A lysine in a loop of the bleomycin resistance protein from Bacteroidota lies at the heart of this binding site. The loop around it offers backbone groups and acidic side chains, with a helix alongside. The binder is a nanobody, and each chain is numbered sequentially.

Target: MKLQALRPIFYTTELEATIRFYVDILGFELGEKNDDWGWASLFKDAVEIMLAQPNLHTPFEKPVFTGSFYFNTDNVDALWEKLKDNVKICYEIADFEWGMREFAIYDSNGYLLQFGQPMNDLP

Starting nanobody: EVQLVESGGGLVQAGGSLRLSCAASGFTVEPQVMDWYRQAPGKQRVVVASIYKGGKLNYSNSVKGRFTISRDNAKNTVYLQMNSLKPEDTAVYYCAANAKDDETGLYIDYWGQGTQVTVSS

Modelled complex:
């Protein structure tokens, strides 16, 4: 048996505004949306995430996740140039000792998103 | 020293309008984003509008269509035009900026002191 995919769920009280952030700023595509469940799926290339409104078992006011979401990309510099003026930044693009060129931003709800490319894949 | 100073708050009847201003000073590098947050009594502070360095805007659903964020770069001032005000808009409104800290090179948040908006029915 195998695990087939990982699809994190990001909780939000602002479902429509969050969809707009991911689609219009981050370049995701809206997959499926279900207003009765307060749920949507978003895709970009091989990446899928889900958005959900809070419920009694998963209450939400703000992100409390102390980790981050790290995306590999085949062109971190192009992604940085596309995003850098229209996102909230955690740190600017740089080369790091663990062999990655990366930057970090916050999504519209405050989830930390990192984007990185192995330095041996740089032009 | 970085400073953000809000003004323009006050008491207004429902259906009315107010314009908030945030005068920014002391930044050596243009802020990445300027935000308006609000905090209603007994609630957490939440973002209501954002204007990014690149000119894109973002609004919470509760204010979209009623509030407009704008910027005057010559005055280093960000505005929040609030129309069709409702009692639910009663809150302290805060200006915030995401900007690079010259000492660490990391981006941090800077906050104003806040201005009270009270909307009576």
């Amino acid at each position: 048996m195998k695990l087939q995919a990982l699809r994190p769920i990001f909780y939000t009280t602002e479902l429509e505004a969050t969809i707009r952030f991911y689609v219009d700023i981050l370049g995701f595509e809206l997959g499926e949306k279900n207003d009765d469940w307060g749920w949507a799926s978003l895709f970009k290339d091989a990446v899928e995430i889900m958005l959900a409104q809070p419920n009694l078992h998963t209450p939400f006011e703000k992100p409390v996740f102390t980790g981050s979401f790290y995306f590999n990309t085949d062109n971190v510099d192009a992604l940085w140039e596309k995003l850098k003026d229209n996102v909230k930044i955690c740190y600017e693009i740089a080369d790091f000792e663990w062999g990655m060129r990366e930057f970090a931003i916050y999504d519209s709800n405050g989830y930390l998103l990192q984007f990185g490319q192995p330095m041996n894949d740089l032009p | 020293e970085v400073q953000l100073v809000e003004s323009g708050g006050g008491l207004v009847q429902a259906g009315g309008s107010l314009r908030l201003s945030c005068a920014a000073s002391g930044f050596t590098v243009e802020p990445q984003v300027m935000d308006w947050y609000r905090q209603a009594p007994g609630k957490q502070r939440v973002v209501v509008a954002s204007i990014y360095k690149g000119g894109k805007l973002n609004y919470s659903n509760s204010v979209k269509g009623r509030f407009t964020i704008s910027r005057d770069n010559a005055k280093n001032t960000v505005y929040l035009q609030m129309n069709s005000l409702k009692p639910e808009d009663t809150a302290v409104y805060y200006c915030a900026a995401n900007a690079k800290d010259d000492e660490t090179g990391l981006y941090i948040d800077y906050w104003g002191q806040g201005t009270q908006v009270t909307v009576s029915s």

All structures and binding outcomes here are computed, and none is measured experimentally.

The lysine, target K88, initially touches binder V33 and N98 and forms a salt bridge with binder D109. CDR1 and CDR2 meet target K84 to V87, while CDR3 extends to target E92. Each step mutates the parent sequence, meaning the best design so far.

## Step 1: Three mutations in CDR3

L106F/Y107N/D109E: predicted binding deteriorates versus the parent sequence. Binder L106 only grazes the target, but Y107 rests against target I89, C90 and E92, hydrogen bonding to the last two. The variant has no reliable pose and is dropped. Losing the tyrosine is a plausible cause, although the mutations cannot be separated.

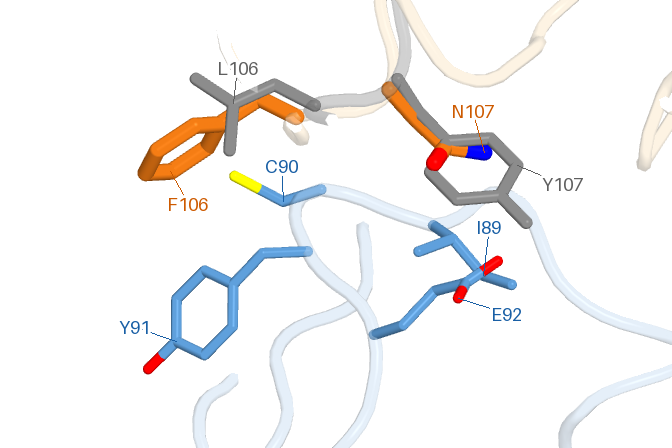
Y107N and L106F beside target I89, C90, Y91 and E92, with old side chains gray, new ones orange and target residues blue. Dashes in these pictures mark polar contacts in a single prediction; the text goes by what most predictions agree on, which may be fewer bonds.

## Step 2: A shorter amide

In simulations of the complex, the Q32N variant is predicted to bind more favorably than the parent sequence. Both CDR1 amides hydrogen bond to the backbone of target K84 and V87 and touch I89, so the contacts do not explain the gain. Asparagine, one methylene shorter, may sacrifice less freedom on binding. Q32N is carried forward.

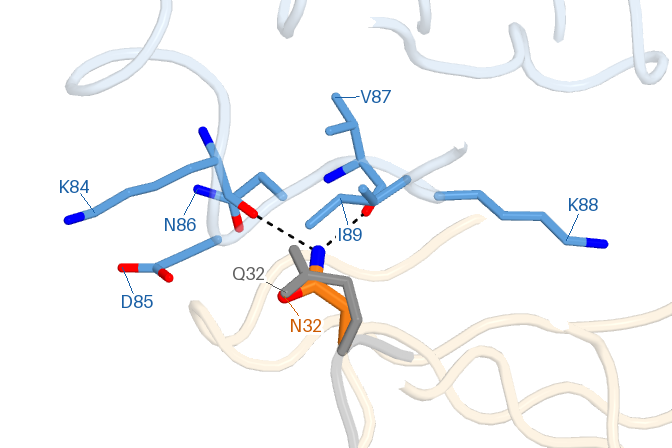
Q32N beside the target loop from K84 to I89.

## Step 3: Mutations in each CDR

Binding-wise, the N32L/K53N/D109Y variant is predicted to be severely impaired. Leucine cannot make the side-chain hydrogen bonds of binder N32, and the other mutations remove the charges that pair with target D85 and K88. Any of these losses could explain why no dependable pose emerges. The parent sequence stays.

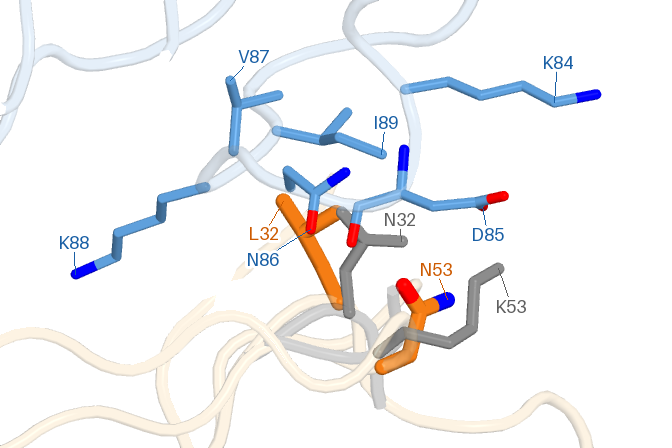
N32L and K53N near target K84 to I89, with the variant laid onto the earlier design's pose.

## Step 4: A longer acid

D109E: predicted binding holds steady versus the parent sequence. Either acid reaches from CDR3 to form a salt bridge with target K88, suggesting that this pairing tolerates extra length. Binder Y107 loses its backbone hydrogen bond to target C90 at no evident net cost. The mutation is not kept.

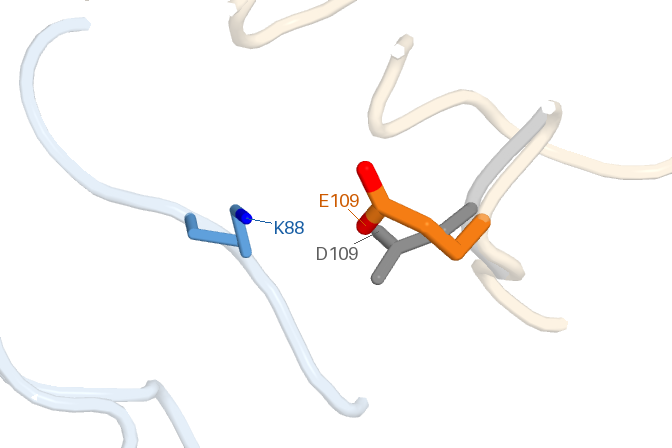
D109E beside target K88.

## Step 5: Positions 32 and 56

In the modelled complex, N32K/K56L is expected to bind less favorably than the parent sequence. Binder K32 gains a salt bridge with target D85 and still bonds to the K84 backbone, but loses the bond to V87. In CDR2, L56 adds target I25 to the existing N86 contact. An amide may suit the loop backbone better than lysine does, though either mutation could be responsible. Both are discarded.

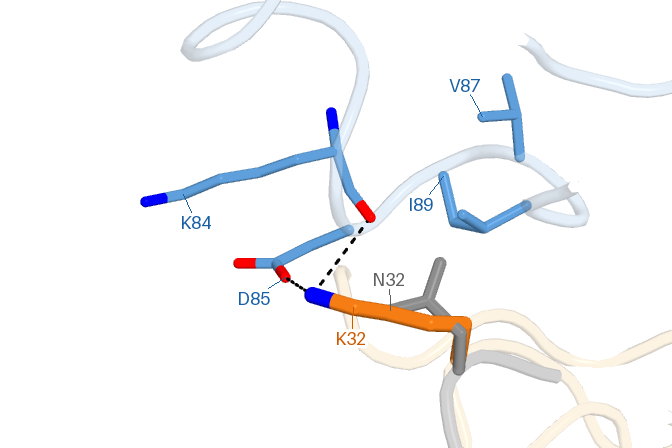
N32K with target K84, D85, V87 and I89.

## Step 6: Positions 30, 56 and 98

For E30I/K56S/N98Q, computed binding is improved. Where binder K56 merely touches target N86, serine hydrogen bonds to it through both backbone and side chain, and also contacts target I25. In CDR3, Q98 keeps the contact with target K88 and the bond to the I89 backbone, adding packing against I89. Binder position 30 has no lasting contact in either form.

These gains apparently outweigh the loss of the bridge from binder D109 to target K88 and the backbone bond from binder Y107 to target C90. All three mutations are carried forward.

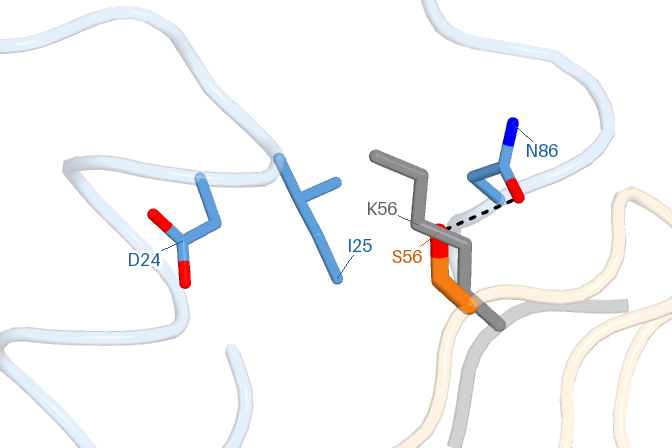
K56S near target D24, I25 and N86.

## Step 7: Positions 33 and 58

V33S/N58L: predicted binding improves over the parent sequence. In CDR2, N58 hardly reaches the target helix, whereas leucine settles against its F21. In CDR1, serine touches target K88 as valine does. Binder Y37 gains a hydrogen bond to that lysine, while binder Y59 and K64 lose contacts with target R20. The new hydrophobic contact is a reasonable explanation, but is not tested alone. Both mutations are kept.

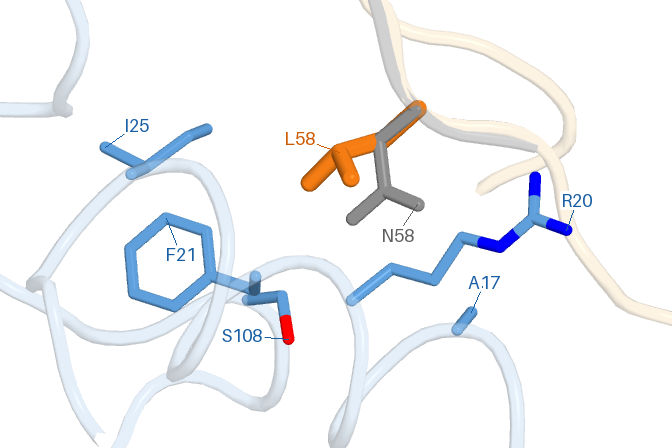
N58L among target A17, R20, F21, I25 and S108.

## Step 8: Larger residues in CDR2

In simulations, G54R/L58W is predicted to bind far less favorably than the parent sequence. Arginine retains the glycine's backbone bond with target D85 and adds a salt bridge, while tryptophan contacts target A17 and S108 as well as F21. However, the pose shifts, and binder S56 loses its packing against target I25 and N86 and its backbone hydrogen bond. The added bulk seems to unseat CDR2, and the variant is dropped.

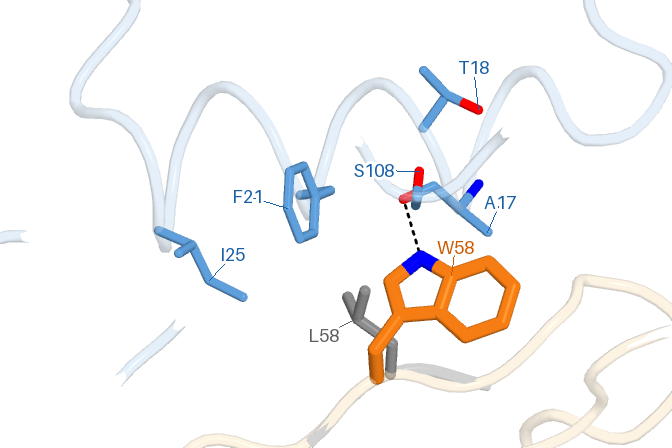
L58W among target A17, T18, F21, I25 and S108.

## Step 9: Positions 34 and 109

Binding-wise, M34V/D109E is predicted to be improved. By now binder D109 makes only marginal contact with target K88, and the longer glutamate restores the salt bridge. This could explain the contrast with step 4, where aspartate already makes that bridge. CDR1 position 34 has no persistent target contact before or after, but may contribute indirectly. Both mutations enter the parent sequence.

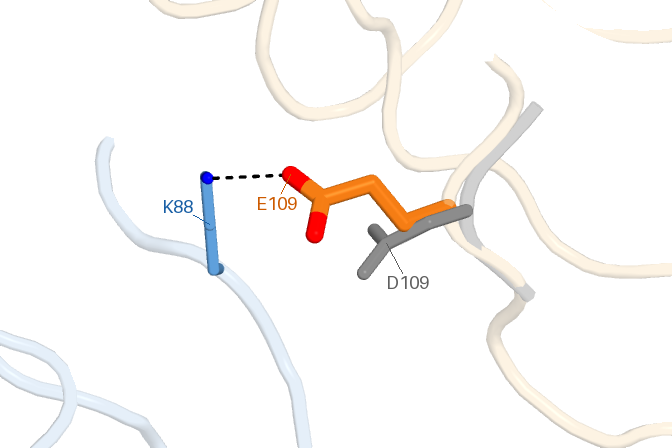
D109E next to target K88.

## Step 10: Smaller residues in CDR2

Y52L/L58V: predicted binding deteriorates sharply versus the parent sequence. Binder Y52 spans target I25, N86 and V87, while leucine misses I25. Valine gives up the contacts of binder L58 with target R20 and F21. Binder N32 and S56 also lose hydrogen bonding, suggesting that poorer packing disturbs neighboring contacts. Neither mutation is kept.

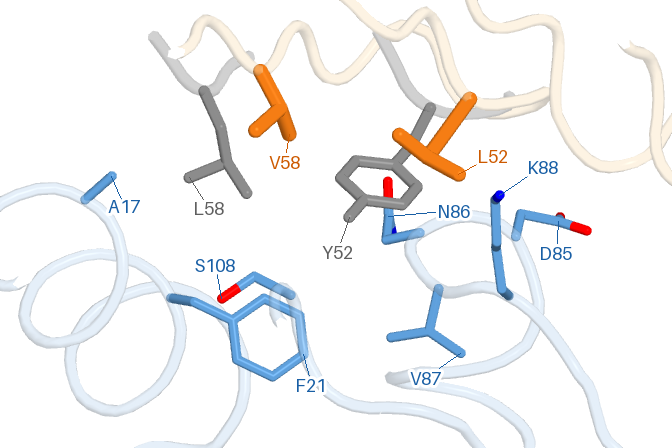
Y52L and L58V with target A17, F21, S108 and D85 to K88.

## Step 11: Position 102

In the modelled complex, D102S is expected to bind about as favorably as the parent sequence. Neither aspartate nor serine engages the target consistently from this CDR3 position, which probably explains the indifference. D102 remains.

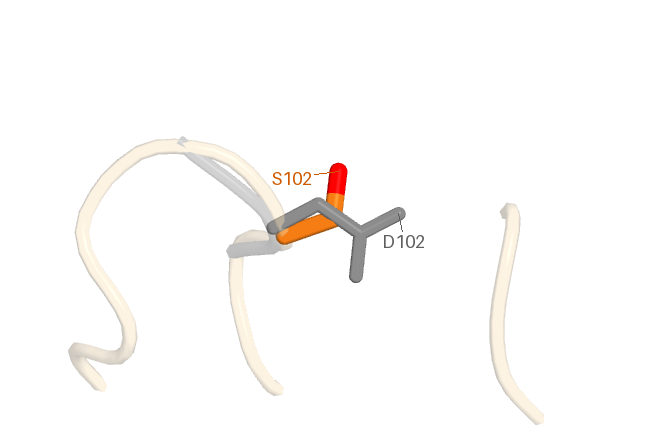
D102S, with no target residue close enough to be drawn.

## Step 12: Two tyrosines

For Y52S/Y107W, computed binding is greatly impaired. Serine removes the ring lying against target I25, N86 and V87. Tryptophan replaces the tyrosine that touches target I89 and hydrogen bonds to E92. The variant cannot be placed with confidence, so its contacts and each mutation's share are unknown. It is discarded.

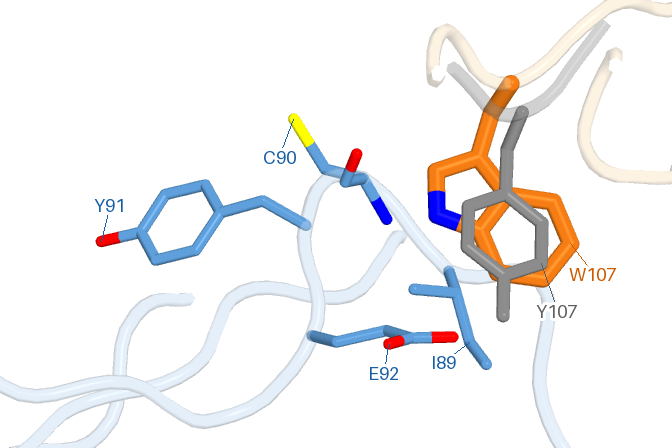
Y107W near target I89 to E92, with the variant laid onto the earlier design's pose.

## Step 13: Positions 56 and 100

S56I/K100R: predicted binding deteriorates versus the parent sequence. Isoleucine still touches target I25 and N86 but lacks the serine's hydrogen bonds. In CDR3, arginine preserves the lysine's salt bridge with target E92, and elsewhere binder S60 gains contact with target E14. The lost hydrogen bonds are the likelier cause, though K100R is not ruled out. The parent sequence stays.

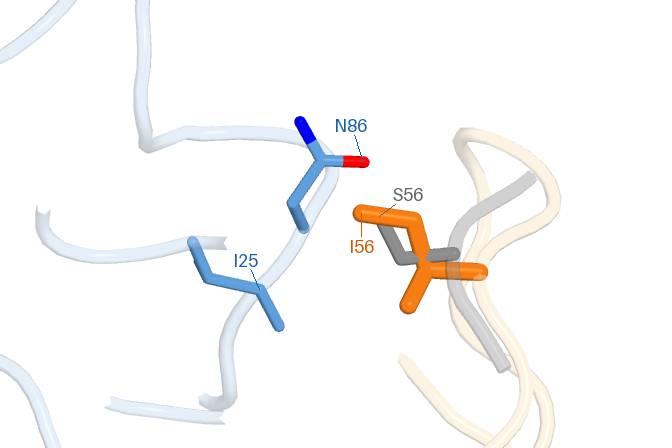
S56I beside target I25 and N86.

## Step 14: Positions 35 and 54

In simulations, D35W/G54H is predicted to bind much less favorably than the parent sequence. Binder D35 forms a salt bridge with target K88, which tryptophan can only lean against. Histidine contacts target D85 and N86, replacing the glycine's backbone pairing with another hydrogen bond to D85. Binder N32, S33 and S56 all lose contacts. Lost charge and crowding may both contribute, and neither mutation is kept.

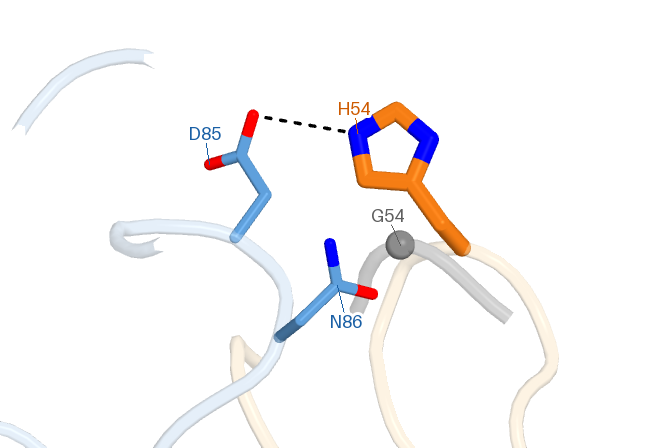
G54H beside target D85 and N86.

## Step 15: Position 52

Binding-wise, Y52I is predicted to be severely impaired. Tyrosine covers target I25, N86 and V87, whereas the isoleucine variant finds no reliable pose. This single mutation isolates binder position 52 and, together with steps 10 and 12, suggests that smaller, nonaromatic side chains cannot replace the ring. Y52 stays.

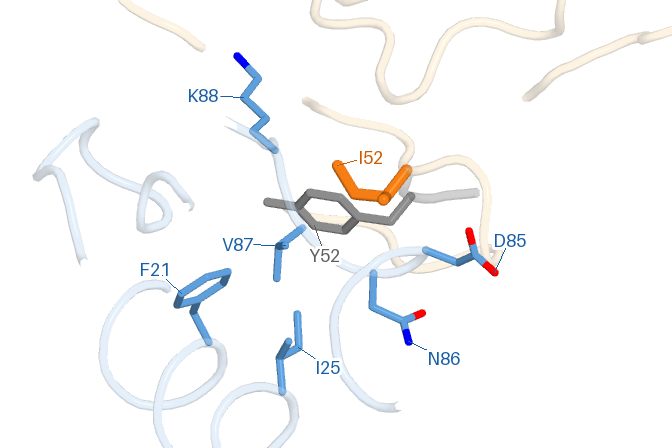
Y52I near target F21, I25 and D85 to K88.

## What the target wants

The best design comes from step 9 and carries E30I/Q32N/V33S/M34V/K56S/N58L/N98Q/D109E. It is predicted to bind far better than the starting nanobody, with a confidently modelled interface.

Final nanobody: EVQLVESGGGLVQAGGSLRLSCAASGFTVIPNSVDWYRQAPGKQRVVVASIYKGGSLLYSNSVKGRFTISRDNAKNTVYLQMNSLKPEDTAVYYCAAQAKDDETGLYIEYWGQGTQVTVSS

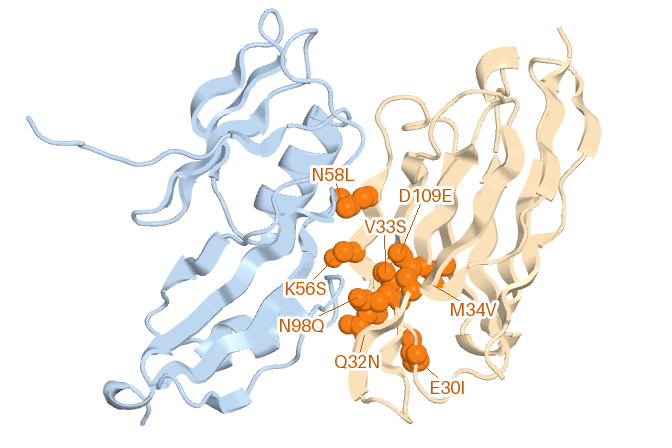
The final complex, with the target pale blue, the binder pale orange and side chains that differ from the start as orange spheres.

The predictions favor a binder that hydrogen bonds along the target loop and packs against the adjacent helix. The clearest evidence, from single mutations, supports a short amide at binder position 32, facing the backbone of target K84 and V87, and tyrosine at position 52, between loop and helix.

Combined mutations suggest serine at binder position 56 for target N86, leucine at 58 for target F21, and glutamine at 98 for target I89. The favored design also matches charges: binder D35 and E109 meet target K88, binder K53 meets target D85, and binder K100 meets target E92, assisted by binder Y107.

The predictions disfavor shrinking Y52. With less certainty about individual causes, they also disfavor enlarging G54, making L58 larger or smaller, replacing Y107, putting hydrophobic residues at 32 or 56, and removing paired charges. An added contact offers little expected benefit if it displaces those already holding the loop.